# An antibody Fv against a Buchnera Mur ligase domain

The surface this antibody covers, on a Mur ligase domain-containing protein from Buchnera aphidicola, is made of helices, the loops that follow them and a neighbouring strand. It offers exposed backbone, hydrophobic side chains and positively charged lysines.

Target sequence: MNTINIKTHNFFKKKSFNNIHFIGIGGSGMNGIALILLQLGYKISGSDILKTEITKKLIKLGAIVYFNHSKKNIKNIDLIVISSSISLNNEEIIEGKKKKFLYY

Starting Fv: VH: QVQLQQSGPRLVRPSQTLSLTCAISGDSITSKSKSWSWIRQSPSRGLEWLGRTLLVDDWVNDYAVSVKSRITVNPDTSRNQFTLQLNSVTPEDTALYYCARAGRLTRGGKETIWYWGQGTLVTVSS VL: QSALTQPASVSGSPGQSITISCTGTSSNIGGSGDVSWYQQHPDKAPKVLLYENSKRPSGVSSRFSGSKSGNTASLTISGLQAEDQADYHCSSHTTPGIYVFGGGTKLTVL

Co-folded model of the target and the binder:
């Protein structure tokens, strides 16, 4: 099944998503999608409170990773992807809702 | 150094398939953060991106809408090369064809064409 | 025609500055699409001059500078020299890996 990478790319291509921000980017479900999109050429940014080998790999591949949760992290973003474990009180979620960003 | 060497016929008759090959030296077709494109140039249309292939777990292909129904870009890992096939050509497909690599190992410039082949002028005529 | 609009030609004298424009839409230059500039001498493949709107690769003269505002990108060449006579192409993208190019600008050094 080749097909998650191709389906993901086709979905984002159809929506013209280019800049994608992940809240909780180092999480097990999030980092896999972020790595795929990075390699496909998407502009990926994300936030996480922990510096890990996964976040180092994301940075090496060209992601911008913030090691805090701040409303200043949200700029020029087409889509915000949120881990189910992230609190709705998160500053980045609140800022995303104030600015006309699309949620995944 | 990275070099892209093109080969293929220079004259193709209308309705036939245009086929070109791009051999890669100094890099691998499976390299991360890089993609492999065909681009053509004509006086009337300028530079026109046709399609790309890249490896992200599986091979991913993207094609320009204008040629999507007729184009195939195929990687060949064993020979470290990739090919262009453009079916059902017309004289409007006459152009200087380039193979090219987008992206590089360092951060930045992912959507920039850093390396170009030498170009192959393909004429489509009876 | 070309997805991005460039003037067909520009000219200048040695030592002058010139600017080449590249106009797209909100789906490319005006949005998230980065702009690249390529220099092409006769019978040669294009060569990167600028990437990510304004960044110069190693080995490219600081006489070349770039910017973008709204849907329009600009390449400025200061201190014009004879070897700057070439074709100049801009590119952008709508989504990753989906490139669009300008029609090209022929620069003549008088």
């Amino acid at each position: 099944m080749n097909t998650i990478n191709i389906k993901t790319h086709n979905f984002f291509k159809k929506k013209s998503f280019n800049n994608i921000h992940f809240i909780g980017i180092g999480g097990s479900g999030m980092n896999g999608i972020a790595l795929i999109l990075l390699q496909l050429g998407y502009k990926i940014s994300g936030s996480d409170i922990l510096k890990t080998e996964i976040t180092k790999k994301l940075i090496k591949l060209g992601a911008i990773v913030y090691f805090n949760h701040s409303k200043k992290n949200i700029k020029n973003i087409d889509l915000i992807v949120i881990s189910s474990s992230i609190s709705l009180n998160n500053e980045e979620i609140i800022e995303g809702k104030k600015k006309k960003f699309l949620y995944y | 150094q990275v070099q892209l060497q093109q080969s293929g016929p220079r004259l193709v008759r209308p309705s036939q398939t245009l086929s070109l090959t791009c051999a890669i030296s100094g890099d691998s077709i499976t390299s991360k953060s890089k993609s492999w494109s065909w681009i053509r140039q004509s006086p009337s249309r300028g530079l026109e991106w046709l399609g790309r292939t890249l490896l992200v777990d599986d091979w991913v292909n993207d094609y320009a809408v204008s040629v999507k129904s007729r184009i195939t870009v195929n990687p060949d890992t064993s020979r470290n090369q990739f090919t262009l096939q453009l079916n059902s050509v017309t004289p409007e497909d006459t152009a200087l064809y380039y193979c090219a690599r987008a992206g590089r190992l360092t951060r930045g410039g992912k959507e920039t064409i850093w390396y170009w082949g030498q170009g192959t002028l393909v004429t489509v005529s009876s | 025609q070309s997805a991005l609009t460039q003037p067909a030609s520009v000219s200048g004298s040695p030592g002058q500055s010139i600017t080449i424009s590249c106009t797209g839409t909100s789906s490319n230059i005006g949005g998230s699409g980065d702009v690249s500039w390529y220099q092409q001498h006769p019978d040669k493949a294009p060569k990167v001059l600028l990437y990510e709107n304004s960044k110069r690769p190693s080995g490219v003269s600081s006489r070349f500078s770039g910017s973008k505002s709204g849907n329009t990108a600009s390449l400025t060449i200061s201190g014009l020299q004879a070897e700057d006579q070439a074709d100049y192409h801009c590119s952008s993208h709508t989504t990753p890996g989906i490139y669009v190019f300008g029609g090209g600008t022929k620069l003549t050094v008088l």

All structures and binding effects here are computed predictions, and none has been measured. Numbering is sequential along each chain. Binder residues are marked heavy or light, and unmarked residues belong to the target. Each mutant is built on the running best, initially the starting Fv, and compared with it.

1. Could heavy R107Y + E111F weaken the interaction with the target? Unlikely; the pair is predicted to strengthen it. In CDR-H3, heavy Tyr107 rests against target Gly62, as the arginine did. Heavy Phe111 packs against Gly41, which the glutamate only grazed. Glycine leaves its backbone exposed, so a flat ring may cover it better than a carboxylate, though neither mutation is tested alone. This mutant becomes the running best.

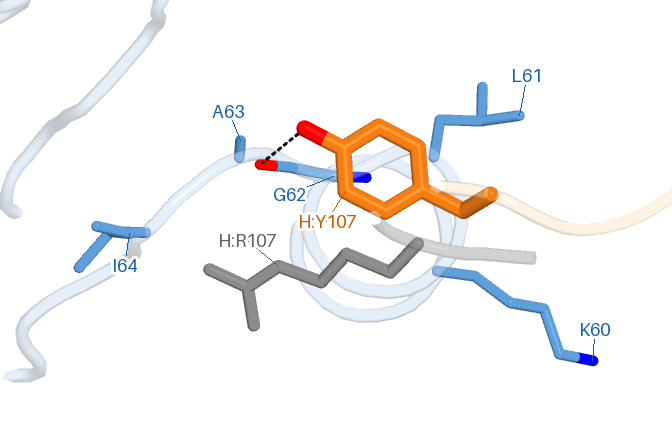
Heavy R107Y, with the old side chain in gray, the new one in orange and target residues Lys60 to Ile64 in blue. In every panel, a dashed line is a polar contact in that particular model; only those that persist from model to model count as bonds in the text.

2. Does heavy R52I + D57W + D58T + light T95H leave binding intact? No, it impairs predicted binding. In CDR-H2, heavy Ile52 cannot make the arginine's hydrogen bond to the Leu40 backbone, heavy Thr58 touches Asn2 without the aspartate's bond, and heavy Trp57 hardly engages. Light His95 adds contacts with Tyr42 and Asn18, but the pose shifts and heavy Leu54 leaves Leu40. The looser hold on Leu40 may outweigh those additions.

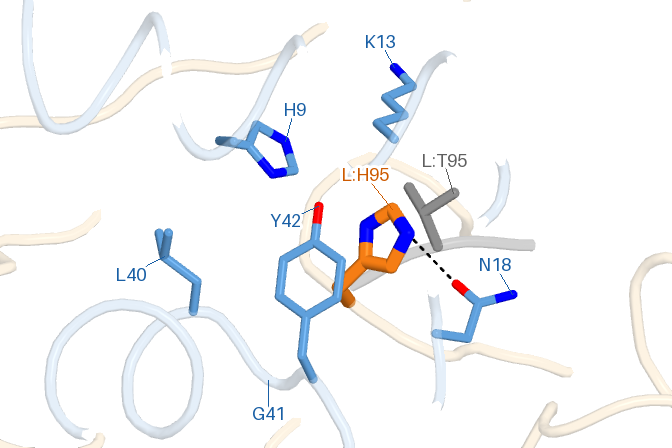
Light T95H near target Lys13, Asn18 and Tyr42, with the old binder laid onto the new pose.

3. After heavy K32I + Y107R + K110P + light T95A, does the Fv bind more or less avidly? Far more avidly, the prediction says. The restored heavy Arg107 lies across Ile59, Gly62 and Ala63. Heavy Pro110 gives up the lysine's hydrogen bond to the Leu38 backbone, while the unchanged heavy Arg104 now bonds to the backbone of Leu38 and Tyr42. Proline may shape CDR-H3 or vacate the site for that arginine. Heavy Ile32 remains peripheral, and light Ala95 keeps the contact with Lys13. All four mutations are carried forward.

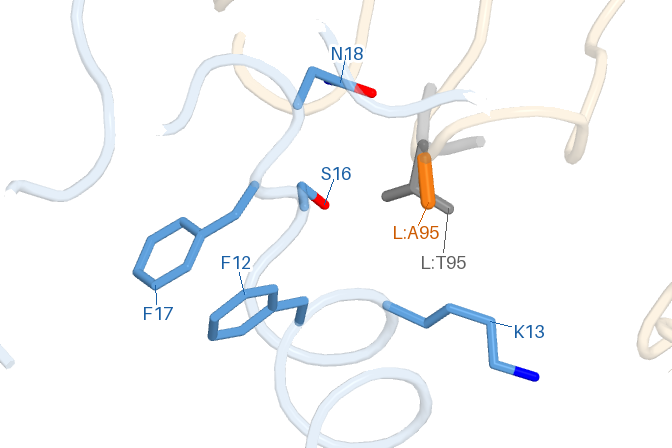
Light T95A beside target Lys13, Ser16 and Asn18.

4. Is heavy V56I + D58E + light S32G + A95I likely to gain or lose affinity? It is predicted to lose a great deal. Heavy Val56 touched Met1, Ile36, Gln39 and Leu40, but in the shifted pose isoleucine keeps only Leu40, while heavy Glu58 meets Ile6. Light Gly32 trades hydrogen bonds to Asn18 and Asp78 for a backbone bond to Lys43, and light Ile95 sits on Ser16 instead of Lys13. Added bulk may displace the Fv, which would explain why heavy Arg104 also loses its bonds.

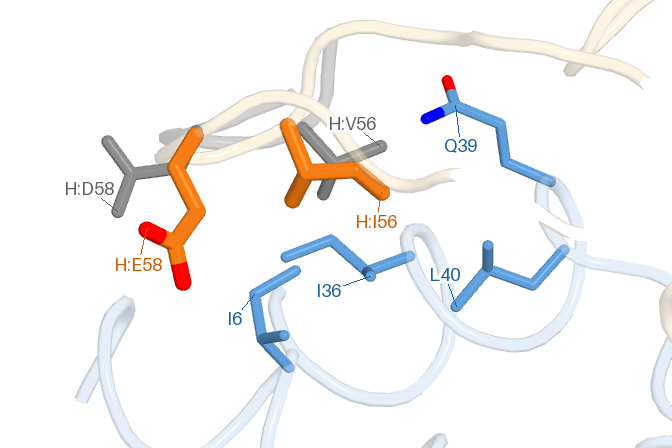
Heavy V56I + D58E near target Ile6, Ile36, Gln39 and Leu40, with the old binder laid onto the new pose.

5. Does heavy R107M + G108D leave affinity intact? Yes, computed affinity is about the same. Heavy Met107 keeps Gly62 but lets go of Ile59 and Ala63. Heavy Asp108 loses the glycine's backbone hydrogen bond with Gly62, and heavy Phe111 comes off Gly41. These contacts appear dispensable here, and the running best stays unchanged.

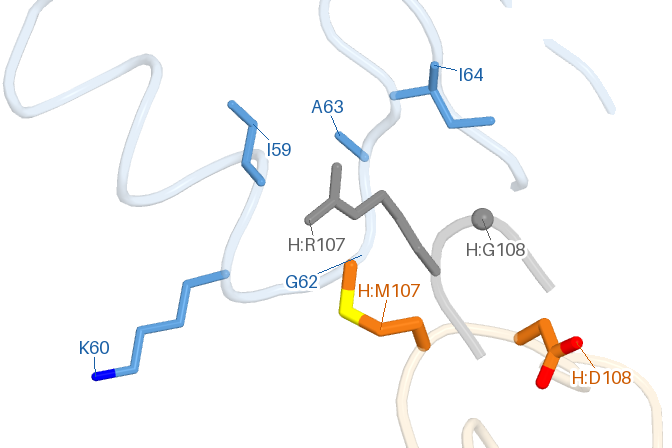
Heavy R107M + G108D beside target Ile59, Gly62 and Ala63.

6. Could heavy R52G + D57E + light S32A + P96G weaken the interaction? Yes, severe weakening is predicted. No reliable pose emerges, so only the old contacts offer clues. Heavy Arg52 bonded to the Leu40 backbone, light Ser32 bonded to Asn18 and Asp78, and light Pro96 sat against Asn18, Gly41 and Tyr42, whereas heavy Asp57 was marginal. The smaller residues plausibly strip support from both chains at once.

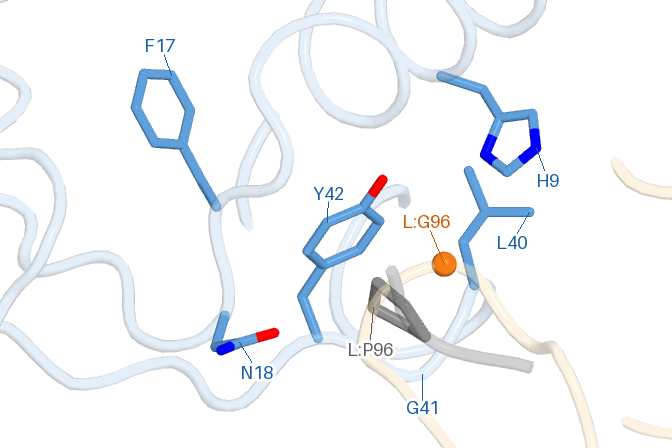
Light P96G with target Asn18, Gly41 and Tyr42.

7. Does heavy L54Y + V60K leave binding intact? No, modelled binding is greatly impaired, and the Fv cannot be placed with confidence. In CDR-H2, heavy Leu54 and heavy Val60 both pressed against Leu40, the valine also touching Met1. A bulky phenol and a charged amine probably suit this aliphatic cluster poorly, although either could be responsible.

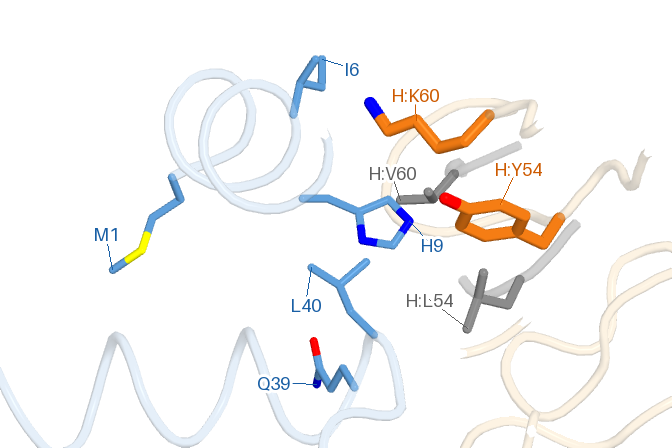
Heavy L54Y + V60K with target Met1, His9, Gln39 and Leu40.

8. After heavy I32G + D58G + light N28D + A95G, does the Fv bind more or less avidly? Less avidly, by prediction. Light Gly95 lacks the methyl that touched Lys13 and instead bonds through its backbone to Asn18. The other mutated positions had little or no contact. Elsewhere, heavy Arg104 loses its bond to Tyr42 and light Ser32 its bond to Asn18, perhaps because the glycines loosen the loops.

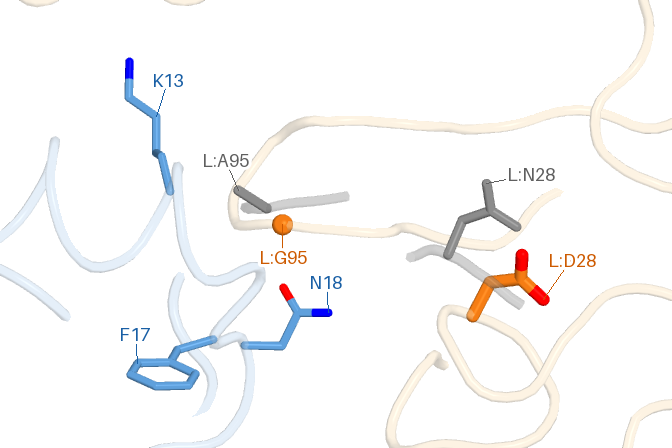
Light N28D + A95G with target Lys13, Phe17 and Asn18.

9. Is heavy D58G + W114I likely to gain or lose affinity? A gain is expected. Heavy position 58 only brushes Met1 before and after, and heavy position 114, in CDR-H3, has no lasting contact either way, so direct contacts do not explain the result. The loops may settle differently: heavy Arg104 gains packing against Gly62 and light Ser32 a backbone bond to Lys43, though light His93 loses its bond to Asn18. This mutant becomes the running best.

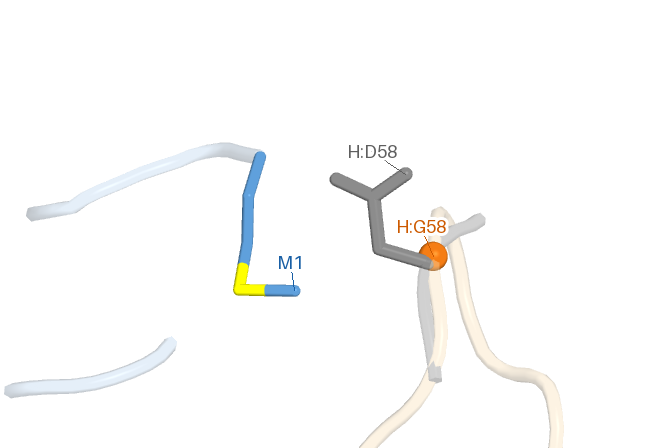
Heavy D58G beside target Met1.

10. Does heavy G109Q + light A95D leave affinity intact? No, predicted affinity drops. Heavy Gln109, like the glycine, only skims the target. Light Asp95 exchanges packing against Lys13 for a hydrogen bond to the Lys14 backbone, forming no salt bridge that might repay the cost of shedding water. CDR-H2 gains bonds to Asn2 and Asn5, but heavy Arg104 leaves Gly62 and light Ser32 loses its bond to Lys43.

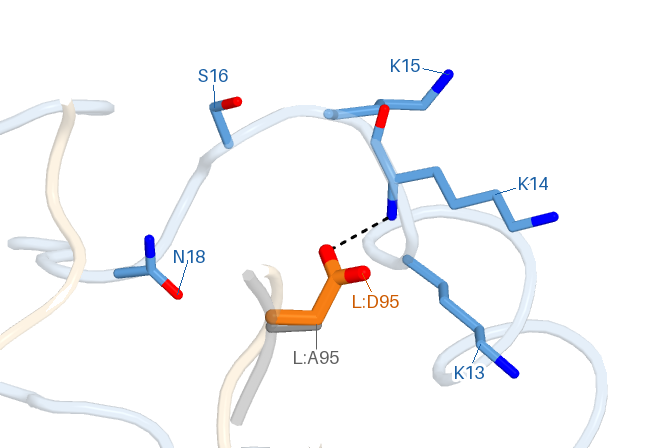
Light A95D near target Lys13, Lys14 and Ser16.

11. Could heavy I32L + R107K + F111I + light D34R weaken the interaction? Yes, it is expected to. Light Asp34, in CDR-L1, formed a salt bridge with Lys43 that arginine cannot make, although light Glu52 takes over the pairing. Heavy Ile111 loses the ring's packing against Leu40 and Gly41, heavy Lys107 keeps the Ile59 backbone bond but covers less surface, and heavy Leu32 stays marginal. Charge reversal and thinner packing are both plausible causes.

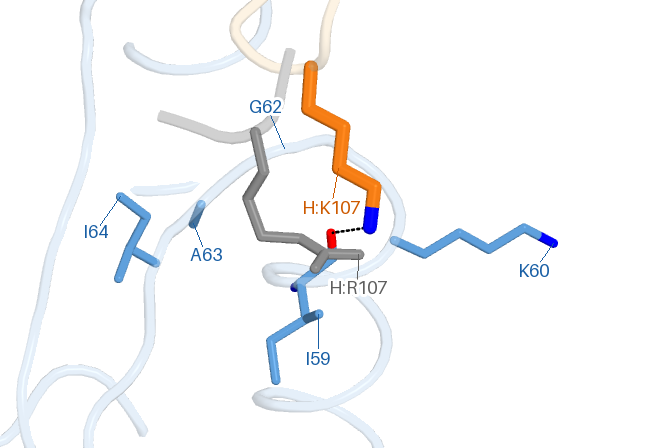
Heavy R107K beside target Ile59, Gly62, Ala63 and Ile64.

12. Does heavy R52G + D57K + G108D + light T94N leave binding intact? No, predicted binding suffers badly. Heavy Gly52 forfeits the Leu40 backbone bond. Heavy Asp108 loses the Gly62 bond and meets Ile64, from which heavy Arg107 withdraws. Heavy Lys57 reaches Met1, and the backbone of light Asn94 bonds to Asn18. Since heavy G108D was tolerated in mutant 5, suspicion falls more on the missing heavy Arg52.

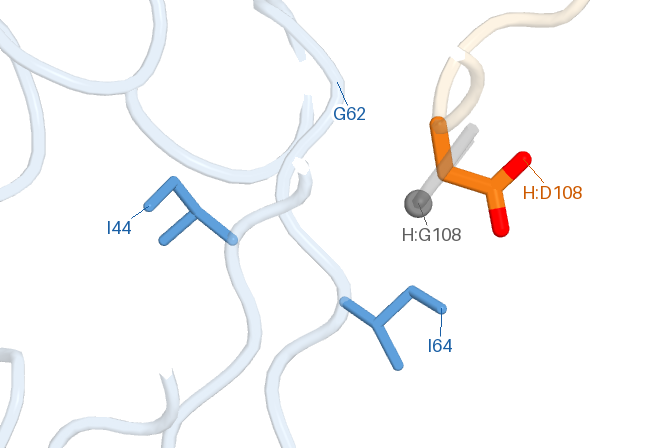
Heavy G108D with target Ile44, Gly62 and Ile64.

13. After heavy V56F + R107H + light A95H + P96V, does the Fv bind more or less avidly? Far less avidly, as modelled. Heavy Phe56 keeps the valine's partners and adds Asn5, light His95 adds hydrogen bonds to Lys13 and Ser16, and light Val96 adds a backbone bond to Asn18. Heavy His107 no longer covers Ala63 and Ile64, and light Ser32 loses its Lys43 bond. The contacts do not explain so large a fall; crowding or a floppier CDR-L3 might.

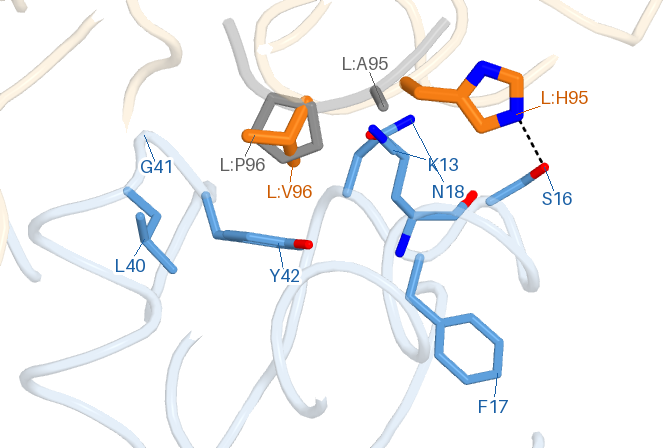
Light A95H + P96V near target Lys13, Ser16, Asn18 and Tyr42.

14. Is heavy S33Q + light D34E likely to gain or lose affinity? Likely neither; predicted affinity holds. In CDR-H1, heavy Gln33 reaches further than serine, packing against Gln39 and Leu61 and bonding to the Leu61 backbone, with no evident net benefit. Light Glu34 preserves the Lys43 salt bridge, suggesting that charge matters more than length there. Neither mutation is kept.

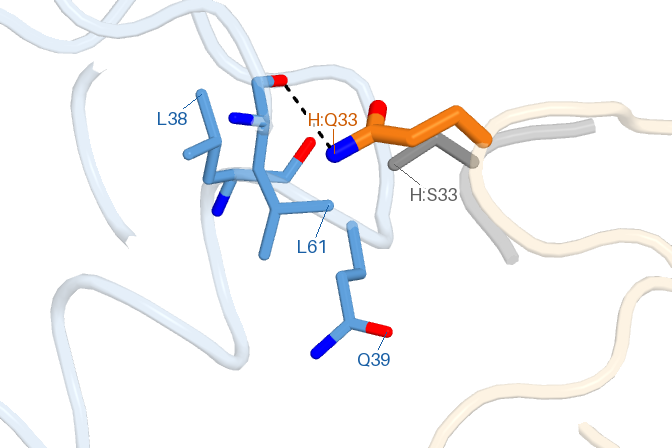
Heavy S33Q beside target Leu38, Gln39 and Leu61.

15. Does heavy S33N + R104Y + light D34W + P96T leave affinity intact? No, computed affinity drops sharply. Heavy Tyr104 loses the arginine's hold on Leu38, Tyr42 and Gly62, and light Trp34 touches Lys43 without a salt bridge. Heavy Asn33 remains peripheral, while heavy Arg107 leaves Ile59. Light Thr96 gains hydrogen bonds to Asn18, apparently too little to replace what the charged side chains supplied.

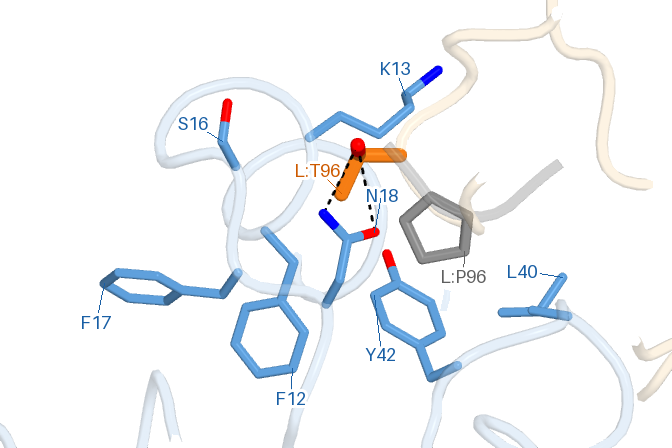
Light P96T among target Lys13, Ser16, Asn18 and Tyr42.

16. Could heavy R104F + light I98W weaken the interaction? Yes, weaker binding is predicted. Heavy Phe104 has no side-chain donor for the Leu38 and Tyr42 backbone and merely grazes Leu61. Light Trp98, in CDR-L3, lies against Lys13 as the isoleucine did. Losing the arginine is the likelier cause, though the tryptophan's bulk may contribute.

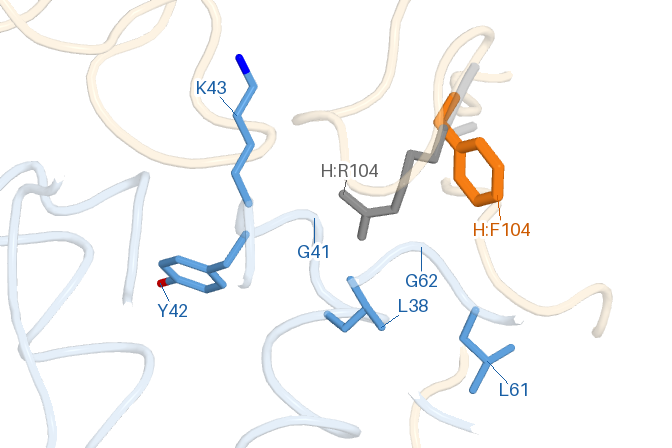
Heavy R104F with target Leu38, Tyr42, Leu61 and Gly62.

17. Does heavy R52M + R104W + R107Y + light P96T leave binding intact? No, it is predicted to impair binding severely. All the hydrogen bonds these arginines made to target backbone vanish, and the pose shifts. Heavy Met52 loses contact, heavy Trp104 lies on Leu38, Gln39 and Leu61, and heavy Tyr107 moves to Lys60 and Leu61. Light Thr96 again bonds to Asn18. The new contacts seem a poor substitute for the arginines' anchoring.

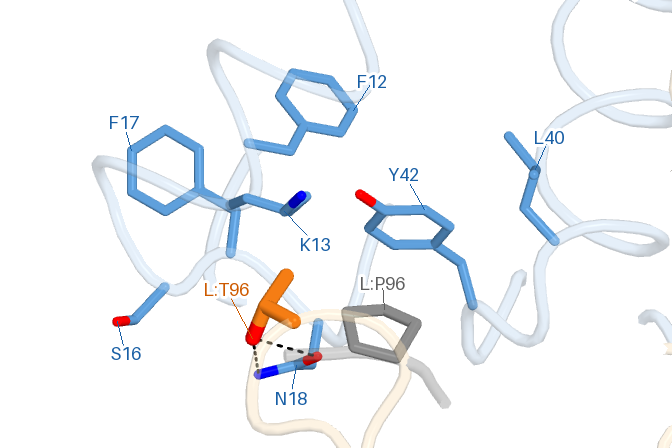
Light P96T near target Phe12, Lys13, Asn18 and Tyr42.

18. After heavy I32L + R104T + G109E + light S32A, does the Fv bind more or less avidly? Much less avidly, the prediction suggests. Heavy Thr104 bonds to the Gln39 backbone but is probably too short to bridge Leu38 and Tyr42. Light Ala32, lacking a hydroxyl, touches Asn18 without the serine's hydrogen bonds. Heavy Leu32 and heavy Glu109 make no lasting contact, and heavy Arg107 loses much of its packing.

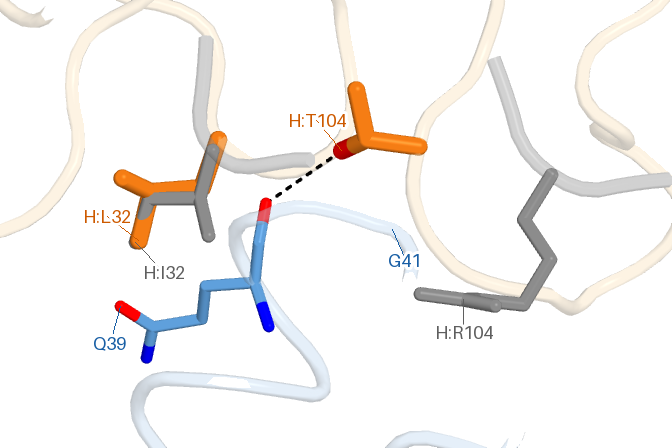
Heavy I32L + R104T near target Gln39 and Gly41, with the old binder laid onto the new pose.

The best design overall is mutant 9, which differs from the start by heavy K32I + D58G + K110P + E111F + W114I + light T95A. It is predicted to bind far better than the starting Fv, through a confidently modelled interface.

Final Fv: VH: QVQLQQSGPRLVRPSQTLSLTCAISGDSITSISKSWSWIRQSPSRGLEWLGRTLLVDGWVNDYAVSVKSRITVNPDTSRNQFTLQLNSVTPEDTALYYCARAGRLTRGGPFTIIYWGQGTLVTVSS VL: QSALTQPASVSGSPGQSITISCTGTSSNIGGSGDVSWYQQHPDKAPKVLLYENSKRPSGVSSRFSGSKSGNTASLTISGLQAEDQADYHCSSHTAPGIYVFGGGTKLTVL

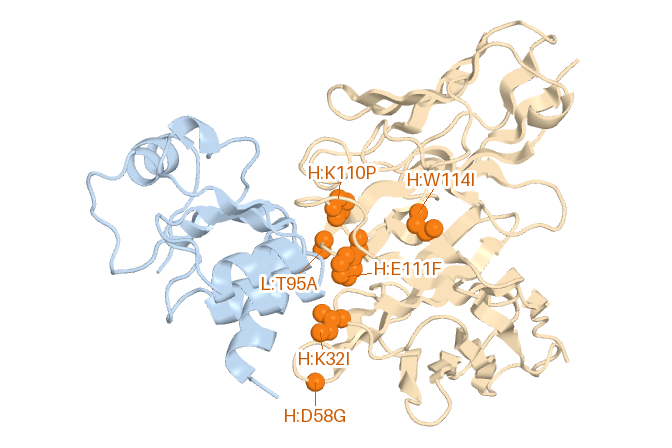
The final complex, with the target in pale blue, the binder in pale orange and side chains that differ from the start as orange spheres.

The predictions favor a binder that grips the helix end and loop from target Leu38 to Tyr42. Arginines at heavy 52 and 104 donate hydrogen bonds to its backbone, and every mutant replacing either fares worse, though always alongside other mutations. Modest aliphatic side chains at heavy 54, 56 and 60 surround Leu40, while phenylalanine at heavy 111, beside proline at heavy 110, covers Gly41. Heavy 107 and 108, near Gly62, are more forgiving.

On the light chain, the predictions favor serine at 32 for target Asn18 and Asp78, an acid at 34 for Lys43, a small side chain at 95 against Lys13, and proline at 96 against Gly41 and Tyr42. They disfavor combinations that replace the anchoring arginines, add bulk or charge to the aliphatic cluster, remove the acid at light 34 or crowd CDR-L3, even when new contacts appear.